The target was UPF0102 protein CQA42_01165 from Campylobacterales.

Target sequence: MKNNKLSSRQKGNIAENRAKEYLLDNGFEIITSNYYTPYGEIDIIATKDNIYHFIEVKSGDKIEPLLNITQKKLERIYKSIDIYLSKNNIDVIYSVDVIRICRDKIDFFSNVSYG

Starting nanobody, numbered sequentially along the chain: EVQLVESGGGLVQPGGSLRLSCAASGRTFGIRGMAWFRQAPGQEREFVAGISVSDGSTLYADSVRGRFTNSRDNSKNTLYLQMNSLRAEDTAVYYCAASFVLAPDTLDREDVYSYWGQGTLVTVSS

The predicted pose of the binder on its target:
Amino acid sequence: MKNNKLSSRQKGNIAENRAKEYLLDNGFEIITSNYYTPYGEIDIIATKDNIYHFIEVKSGDKIEPLLNITQKKLERIYKSIDIYLSKNNIDVIYSVDVIRICRDKIDFFSNVSYG
Amino acid sequence: EVQLVESGGGLVQPGGSLRLSCAASGRTFGIRGMAWFRQAPGQEREFVAGISVSDGSTLYADSVRGRFTNSRDNSKNTLYLQMNSLRAEDTAVYYCAASFVLAPDTLDREDVYSYWGQGTLVTVSS
């Protein structure tokens, strides 16, 4: 009997790898990934056309978990972005994006930021 | 996708030398970092040496600094690990890994590497 179940960590790694490939194919440069702060993690930080993109990667096997980000989660994301921008002395336009991966489908939702 | 194939492993006496190679093929243009990791039986995989594609900067684990040299042939997309003064504790399966991430301070972070080779066994034994 085969035991072929992937751990949550392995599933997350596969999704993040697919997201990185998608970004490269669409002209992004990946600056860093898995950027940890006291407020949480930013999955991917990338640039394209002088715009910084702070990207959350979401994956699922069935129902599409769309742009369902709680107000508290979004606030923590902004705090993490502020830390990154401050440490790197960056004062530019940025976007908060979501890449959603469900089986063979990859969707890119740009500029879901709290304005 | 990137394919990584390691070679050069084998049996060597303590104090000896080996040179490992890792050939990268596929979408190699996007590679920004490459590294060697190793795993001994019963242990977690650990970082050995990394190199940034953009500026050639290198990072070494303290346990191999001064004994191992990591280098890359840009024209052939091949990563090399020259291992000198080998010790019994260097016995492990050595893995090549490649990353799309530009930041060089991530070279020793296992979680940024998207592609991994199958590994090559190095045994240091008298």

Nothing was tested at the bench, so all structures and effects on binding are computed predictions.

Round 1 introduced L102I and V112F into the nanobody's CDR3, and predicted affinity was far lower than at the start. L102 had rested against target E29 and I31, hydrogen-bonding backbone to backbone with target I30, while V112 only grazed target K20 and S33. The variant could not be placed reliably on the target, leaving it unclear whether the reshaped side chain at 102 or the added bulk at 112 was responsible.

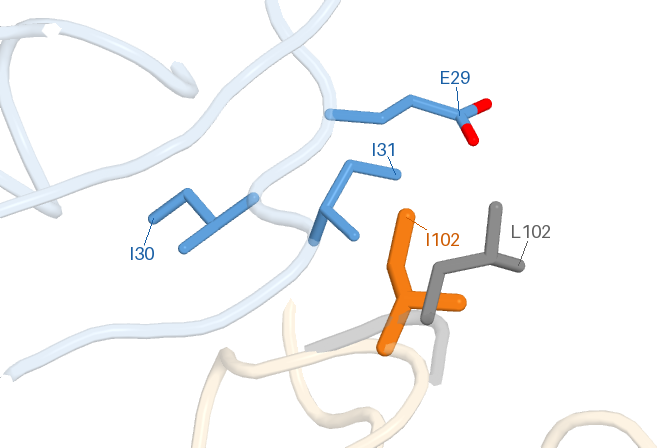
L102I beside target E29, I30 and I31, with the old side chain in gray, the new one in orange and target residues in blue. These views use one predicted model apiece and draw its polar contacts as dashes; a bond that most other predictions lack is treated as absent in the text.

In round 2, the CDR3 mutations S114W and Y115I were predicted to be severely damaging. Both original residues had engaged a target helix, S114 hydrogen-bonding to N17 and Y115 to E21. No dependable binding mode emerged. Tryptophan may have been too large for a position so close to the helix, and isoleucine lacks the hydroxyl of tyrosine. The starting design remained the running best.

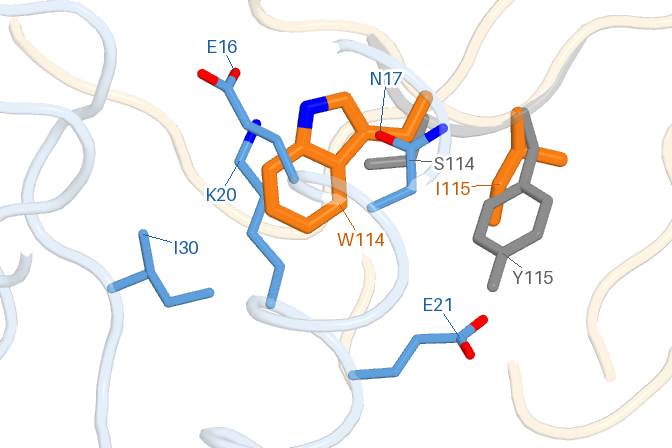
S114W and Y115I, overlaid on the earlier pose, near target N17, K20 and E21.

Round 3 combined F100Y and A103D in CDR3, giving a design expected to be a stronger binder. Y100 kept the phenylalanine's contacts with target K20, E21 and L24 and added a hydrogen bond to E21. D103 made the same backbone hydrogen bond to target I31 as alanine had. A hydroxyl reaching the glutamate's carboxylate was the likeliest source of the gain, although the mutations were not tested separately. Both were carried forward.

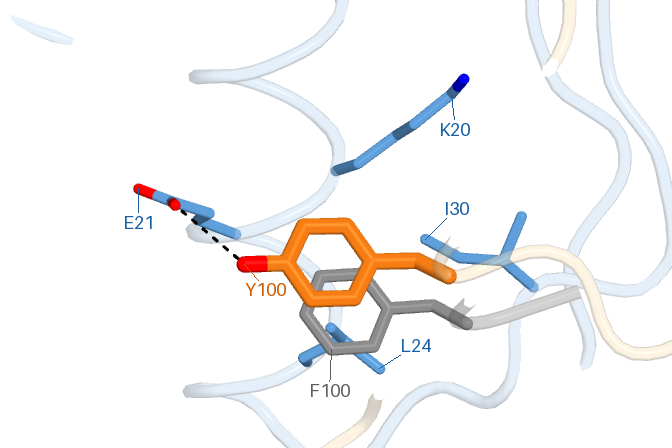
F100Y beside target K20, E21, L24 and I30.

Y100F and S114V, paired in round 4, were computed to be highly unfavorable against the new running best. F100 still lay against the helix but lost the hydrogen bond to target E21. V114 touched target N17 without the serine's hydrogen bonds, and a new contact between binder R109 and target N34 did not make up the difference. The result suggested that nonpolar contact alone was a poor substitute for hydrogen bonding along this helix.

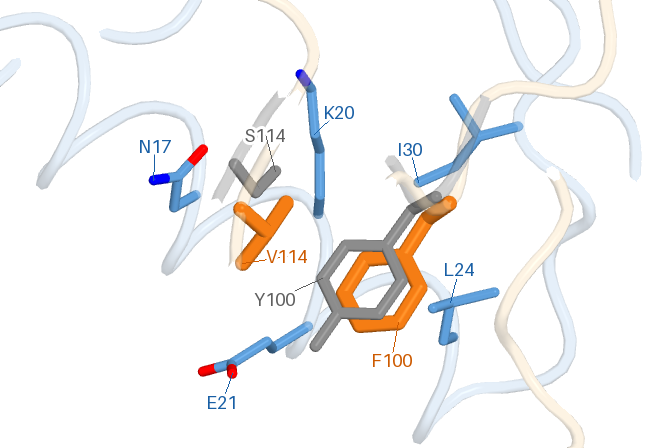
Y100F and S114V with target N17, K20, E21 and L24.

With L102I and S114G in round 5, predicted affinity was higher. I102 retained the backbone hydrogen bond to target I30 and spread its side-chain contact from I31 alone to E29, I30 and I31. G114 gave up the serine side chain but kept its backbone hydrogen bond to target N17, and binder Y115 now leaned on N17 too. Isoleucine's branched shape generally suits strand-like backbones, and glycine may have let the loop settle closer to the helix. This design became the running best, which also cast suspicion on V112F in round 1.

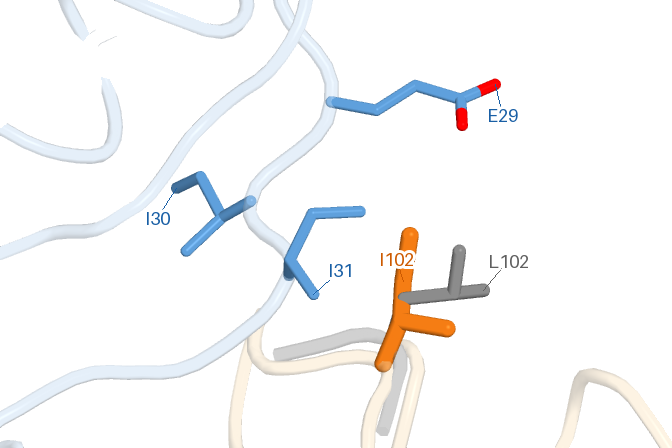
L102I next to target E29, I30 and I31.

Round 6 brought D103E and Y113M, both in CDR3, which were predicted to be tolerated, with essentially no change. The longer E103 preserved the backbone hydrogen bond to target I31 and added contact with I31 and T32. Neither tyrosine nor methionine at 113 touched the target consistently. The backbone at 103 therefore appeared to matter more than side-chain length, and neither mutation was kept.

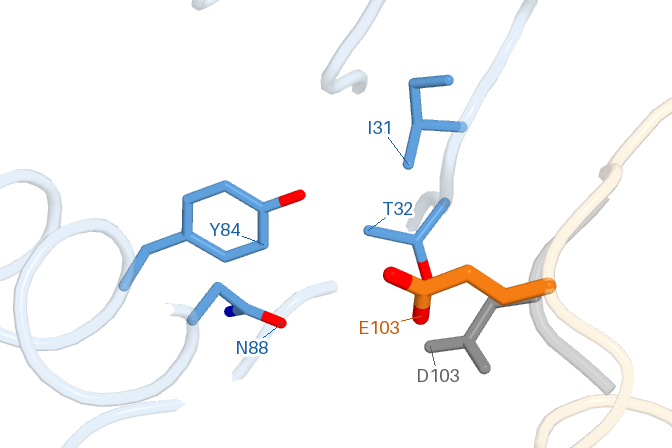
D103E near target I31, T32, Y84 and N88.

The round 7 variant, Y100W with Y115I, was expected to be a much weaker binder. It replaced the tyrosines that hydrogen-bonded to target E21, and its position on the target became uncertain. Tryptophan is aromatic but larger, with its hydrogen-bond donor placed differently, and isoleucine has no side-chain donor. Losing the tyrosines' hold on the glutamate was a plausible cause.

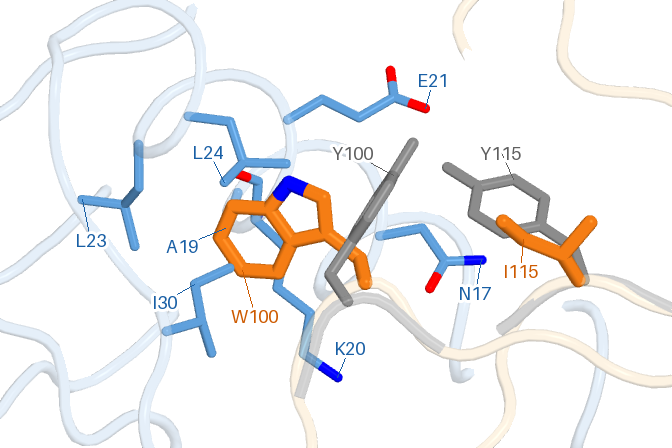
Y100W and Y115I, overlaid on the earlier pose, near target N17, K20, E21 and L24.

Round 8 made G30S and I31V in the nanobody's CDR1, and the pair was predicted to be advantageous. Binder position 30 only brushed target L24 before and after, and binder position 31 had no persistent target contact in either form. The contacts did not explain the gain, though an effect on loop shape was possible. Both mutations entered the running best.

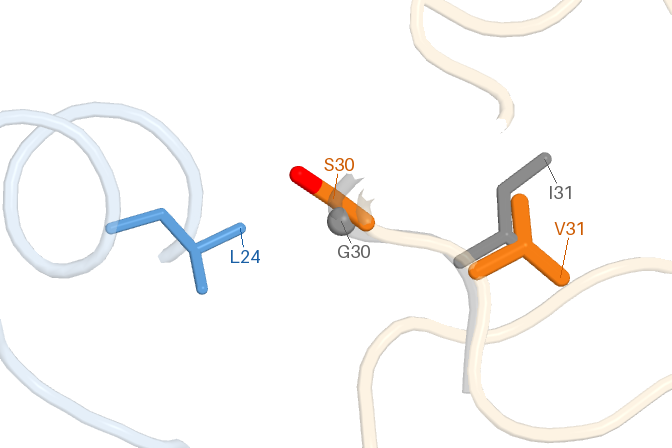
Binder mutations G30S and I31V with target L24.

In round 9, P104E and D108P in CDR3 were computed to be strongly unfavorable. Neither original residue had made lasting contact with the target, yet the variant had no well-defined pose. Because proline restricts the backbone, removing one and introducing another may have distorted the loop that presented the neighboring contact residues.

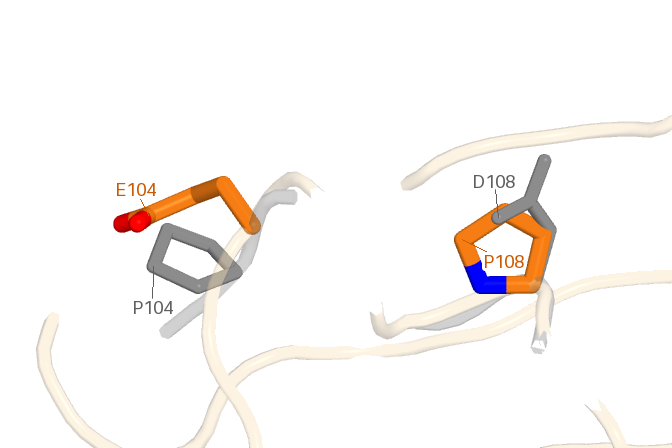
P104E and D108P, overlaid on the earlier pose, with no target residue close enough to be drawn.

After R27Y in CDR1 and V101K in CDR3, made in round 10, predicted affinity was much lower. R27 had formed a salt bridge with target D25, and V101 had sat against T32 on the target strand. The new complex could not be modelled with confidence. Tyrosine could not supply the positive charge, and lysine put a long, charged chain where a compact nonpolar one had fitted, so either might have been at fault.

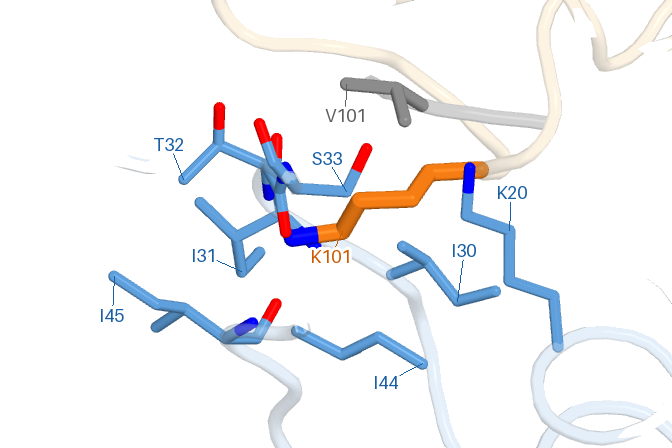
V101K, overlaid on the earlier pose, near target I30, I31, T32 and S33.

R27G and Y100K followed in round 11 and were predicted to be very damaging. Glycine removed the side chain that paired with target D25, while lysine removed the ring that lay against target E21 and L24. No trustworthy pose was obtained. Lysine could in principle pair with E21, but it offers no flat surface for L24 and evidently did not rescue this combination.

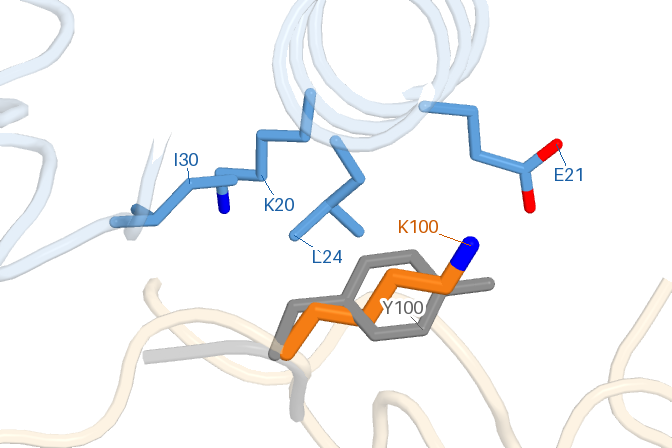
Y100K, overlaid on the earlier pose, beside target K20, E21 and L24.

Round 12 paired R109Y with Y115S in CDR3, and the result was expected to be a far weaker binder. R109 had hydrogen-bonded to the backbone of target S33 and N34, where the strand runs into a loop, and Y115 had bridged target N17 and E21. The variant's placement was unresolved. Tyrosine probably could not mimic arginine's flexible reach and multiple donors, and serine was likely too short to stand in for Y115.

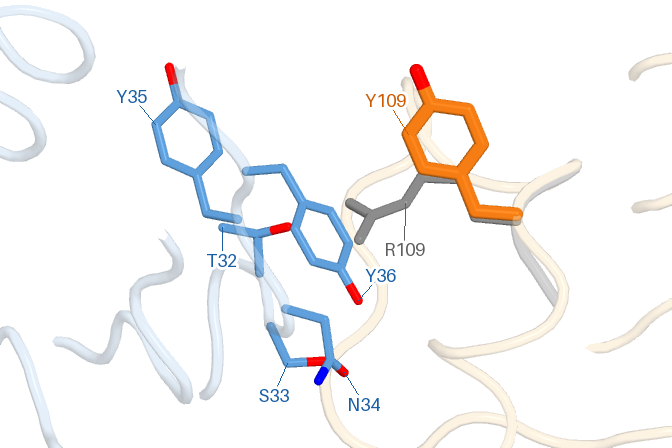
R109Y, overlaid on the earlier pose, near target S33, N34, Y35 and Y36.

For G114L and Y115S in round 13, predicted affinity was again far lower. L114 touched target N17 without the backbone hydrogen bond, and S115 had no stable contact. Binder Y100 and the framework residue E1 also lost their hold on target E21. New contacts appeared along the strand, from binder R32 to target E29 (a salt bridge), V101 to I30 and D103 to T32. The nanobody seemed to have shifted from the helix toward the strand, and these gains did not compensate.

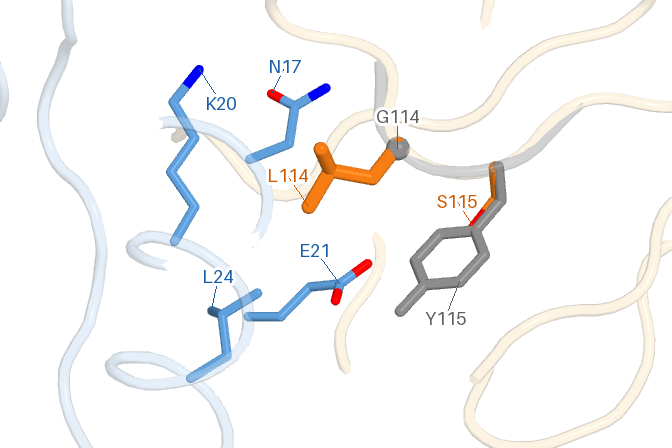
G114L and Y115S near target N17, K20, E21 and L24, with the old binder overlaid on the new pose.

Round 14 combined D108P and G114L, which were computed to be very unfavorable. Position 108 stayed clear of the target. L114 lay against target N17 and K20, but the backbone hydrogen bond to N17 disappeared, as did binder Y115's contact with N17 and binder D111's hydrogen bond to target Y36. Leucine may have propped the loop away from the helix, although the proline could also have contributed.

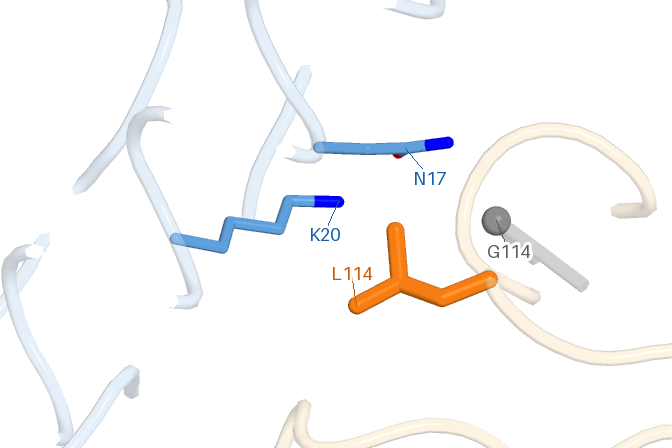
G114L beside target N17 and K20.

Y100H and R109L, introduced in round 15, were predicted to be severely damaging. Histidine is shorter than tyrosine and may not have reached target E21 while covering L24. Leucine's side chain cannot donate the hydrogen bonds that R109 had made to the backbone of target S33 and N34. With no credible pose for the variant, the two effects could not be separated.

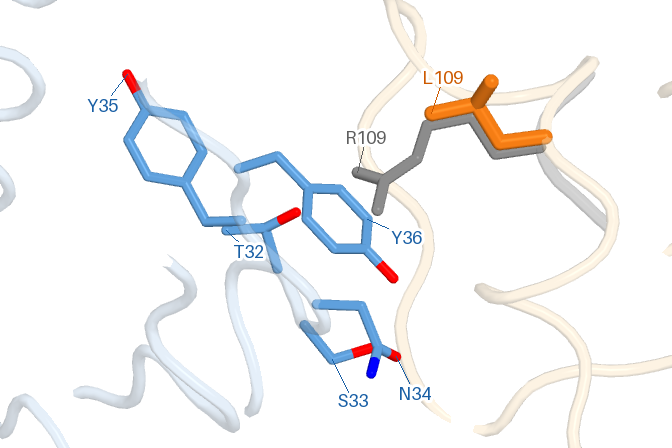
R109L, overlaid on the earlier pose, near target T32, S33, N34 and Y36.

In round 16, Y100F with R109Y gave a design expected to be a much weaker binder. Phenylalanine lacked the hydroxyl directed at target E21, and tyrosine replaced the arginine that held the S33 and N34 backbone. The binding mode was left undetermined. Since F100 had supported a defined pose in the starting design and in round 4, R109Y was the likelier cause of that uncertainty.

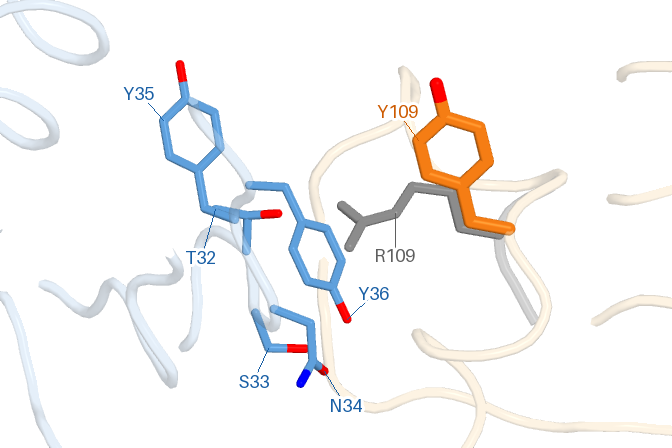
R109Y, overlaid on the earlier pose, beside target S33, N34, Y35 and Y36.

Round 17 made I102V and T106D in CDR3, and predicted affinity was markedly lower. I102 had covered target E29, I30 and I31, whereas T106 had only skimmed target T32. No convincing complex was found. The shorter valine may have left a gap against the strand, or the aspartate's charge may have unsettled the loop.

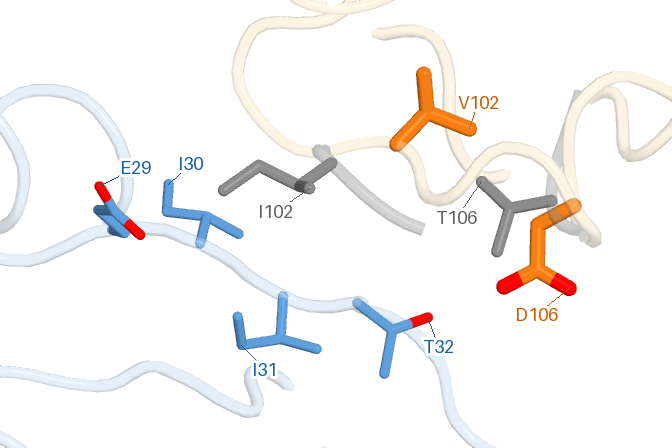
I102V and T106D, overlaid on the earlier pose, near target E29, I30, I31 and T32.

G114N and Y115L, in round 18, were computed to be highly unfavorable. G114 had bonded to target N17 through its backbone, while Y115 had rested on N17 and bonded to E21. The variant could not be positioned with any certainty. Leucine lacked the hydroxyl, and asparagine, though polar, may have crowded the helix like the other residues larger than serine tried at 114.

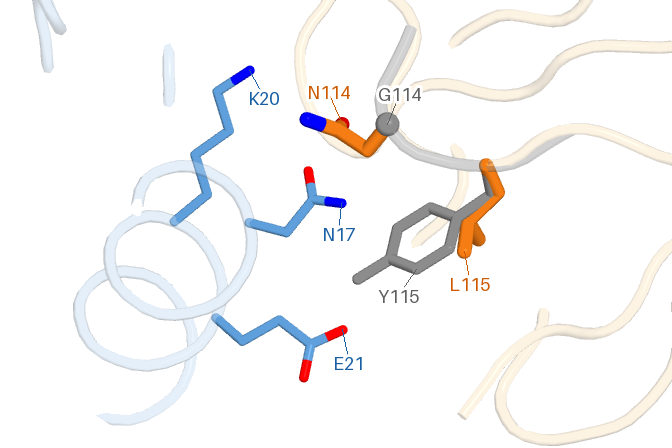
G114N and Y115L, overlaid on the earlier pose, near target N17, K20 and E21.

The best design overall came from round 8 and carried G30S, I31V, F100Y, I102 in place of L102, A103D and S114G. Its interface was modelled with confidence, and its predicted affinity was far higher than that of the starting nanobody.

Final sequence: EVQLVESGGGLVQPGGSLRLSCAASGRTFSVRGMAWFRQAPGQEREFVAGISVSDGSTLYADSVRGRFTNSRDNSKNTLYLQMNSLRAEDTAVYYCAASYVIDPDTLDREDVYGYWGQGTLVTVSS

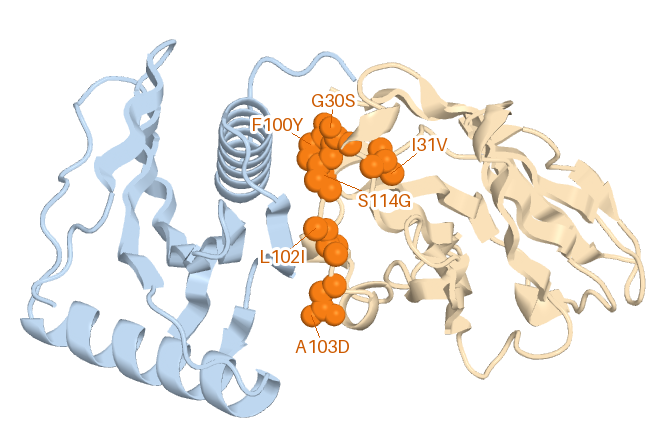
The final complex, with the target in pale blue, the binder in pale orange and side chains that differ from the start as orange spheres.

The predictions favored a binder whose CDR3 held the target's helix and strand together, although paired mutations left each position's share an inference. On the helix, they favored tyrosines at binder 100 and 115, both hydrogen-bonding to target E21, with their rings against L24 and N17 respectively. Binder 114 appeared to need a very small residue, glycine or serine, that left its backbone free to bond to N17. Arginine at binder 27 supplied the positive charge for target D25.

Along the strand, the favored arrangement had backbone hydrogen bonds from binder 102 and 103 to target I30 and I31, with valine at 101, isoleucine at 102 and either acidic residue at 103. Beyond it, arginine at 109 held the backbone of target S33 and N34, and aspartate at 111 reached target N34 and Y36. The predictions argued against bulk at 114 and probably 112, against replacing the tyrosines or arginines above, and against adding or removing prolines in CDR3, even at positions that did not touch the target.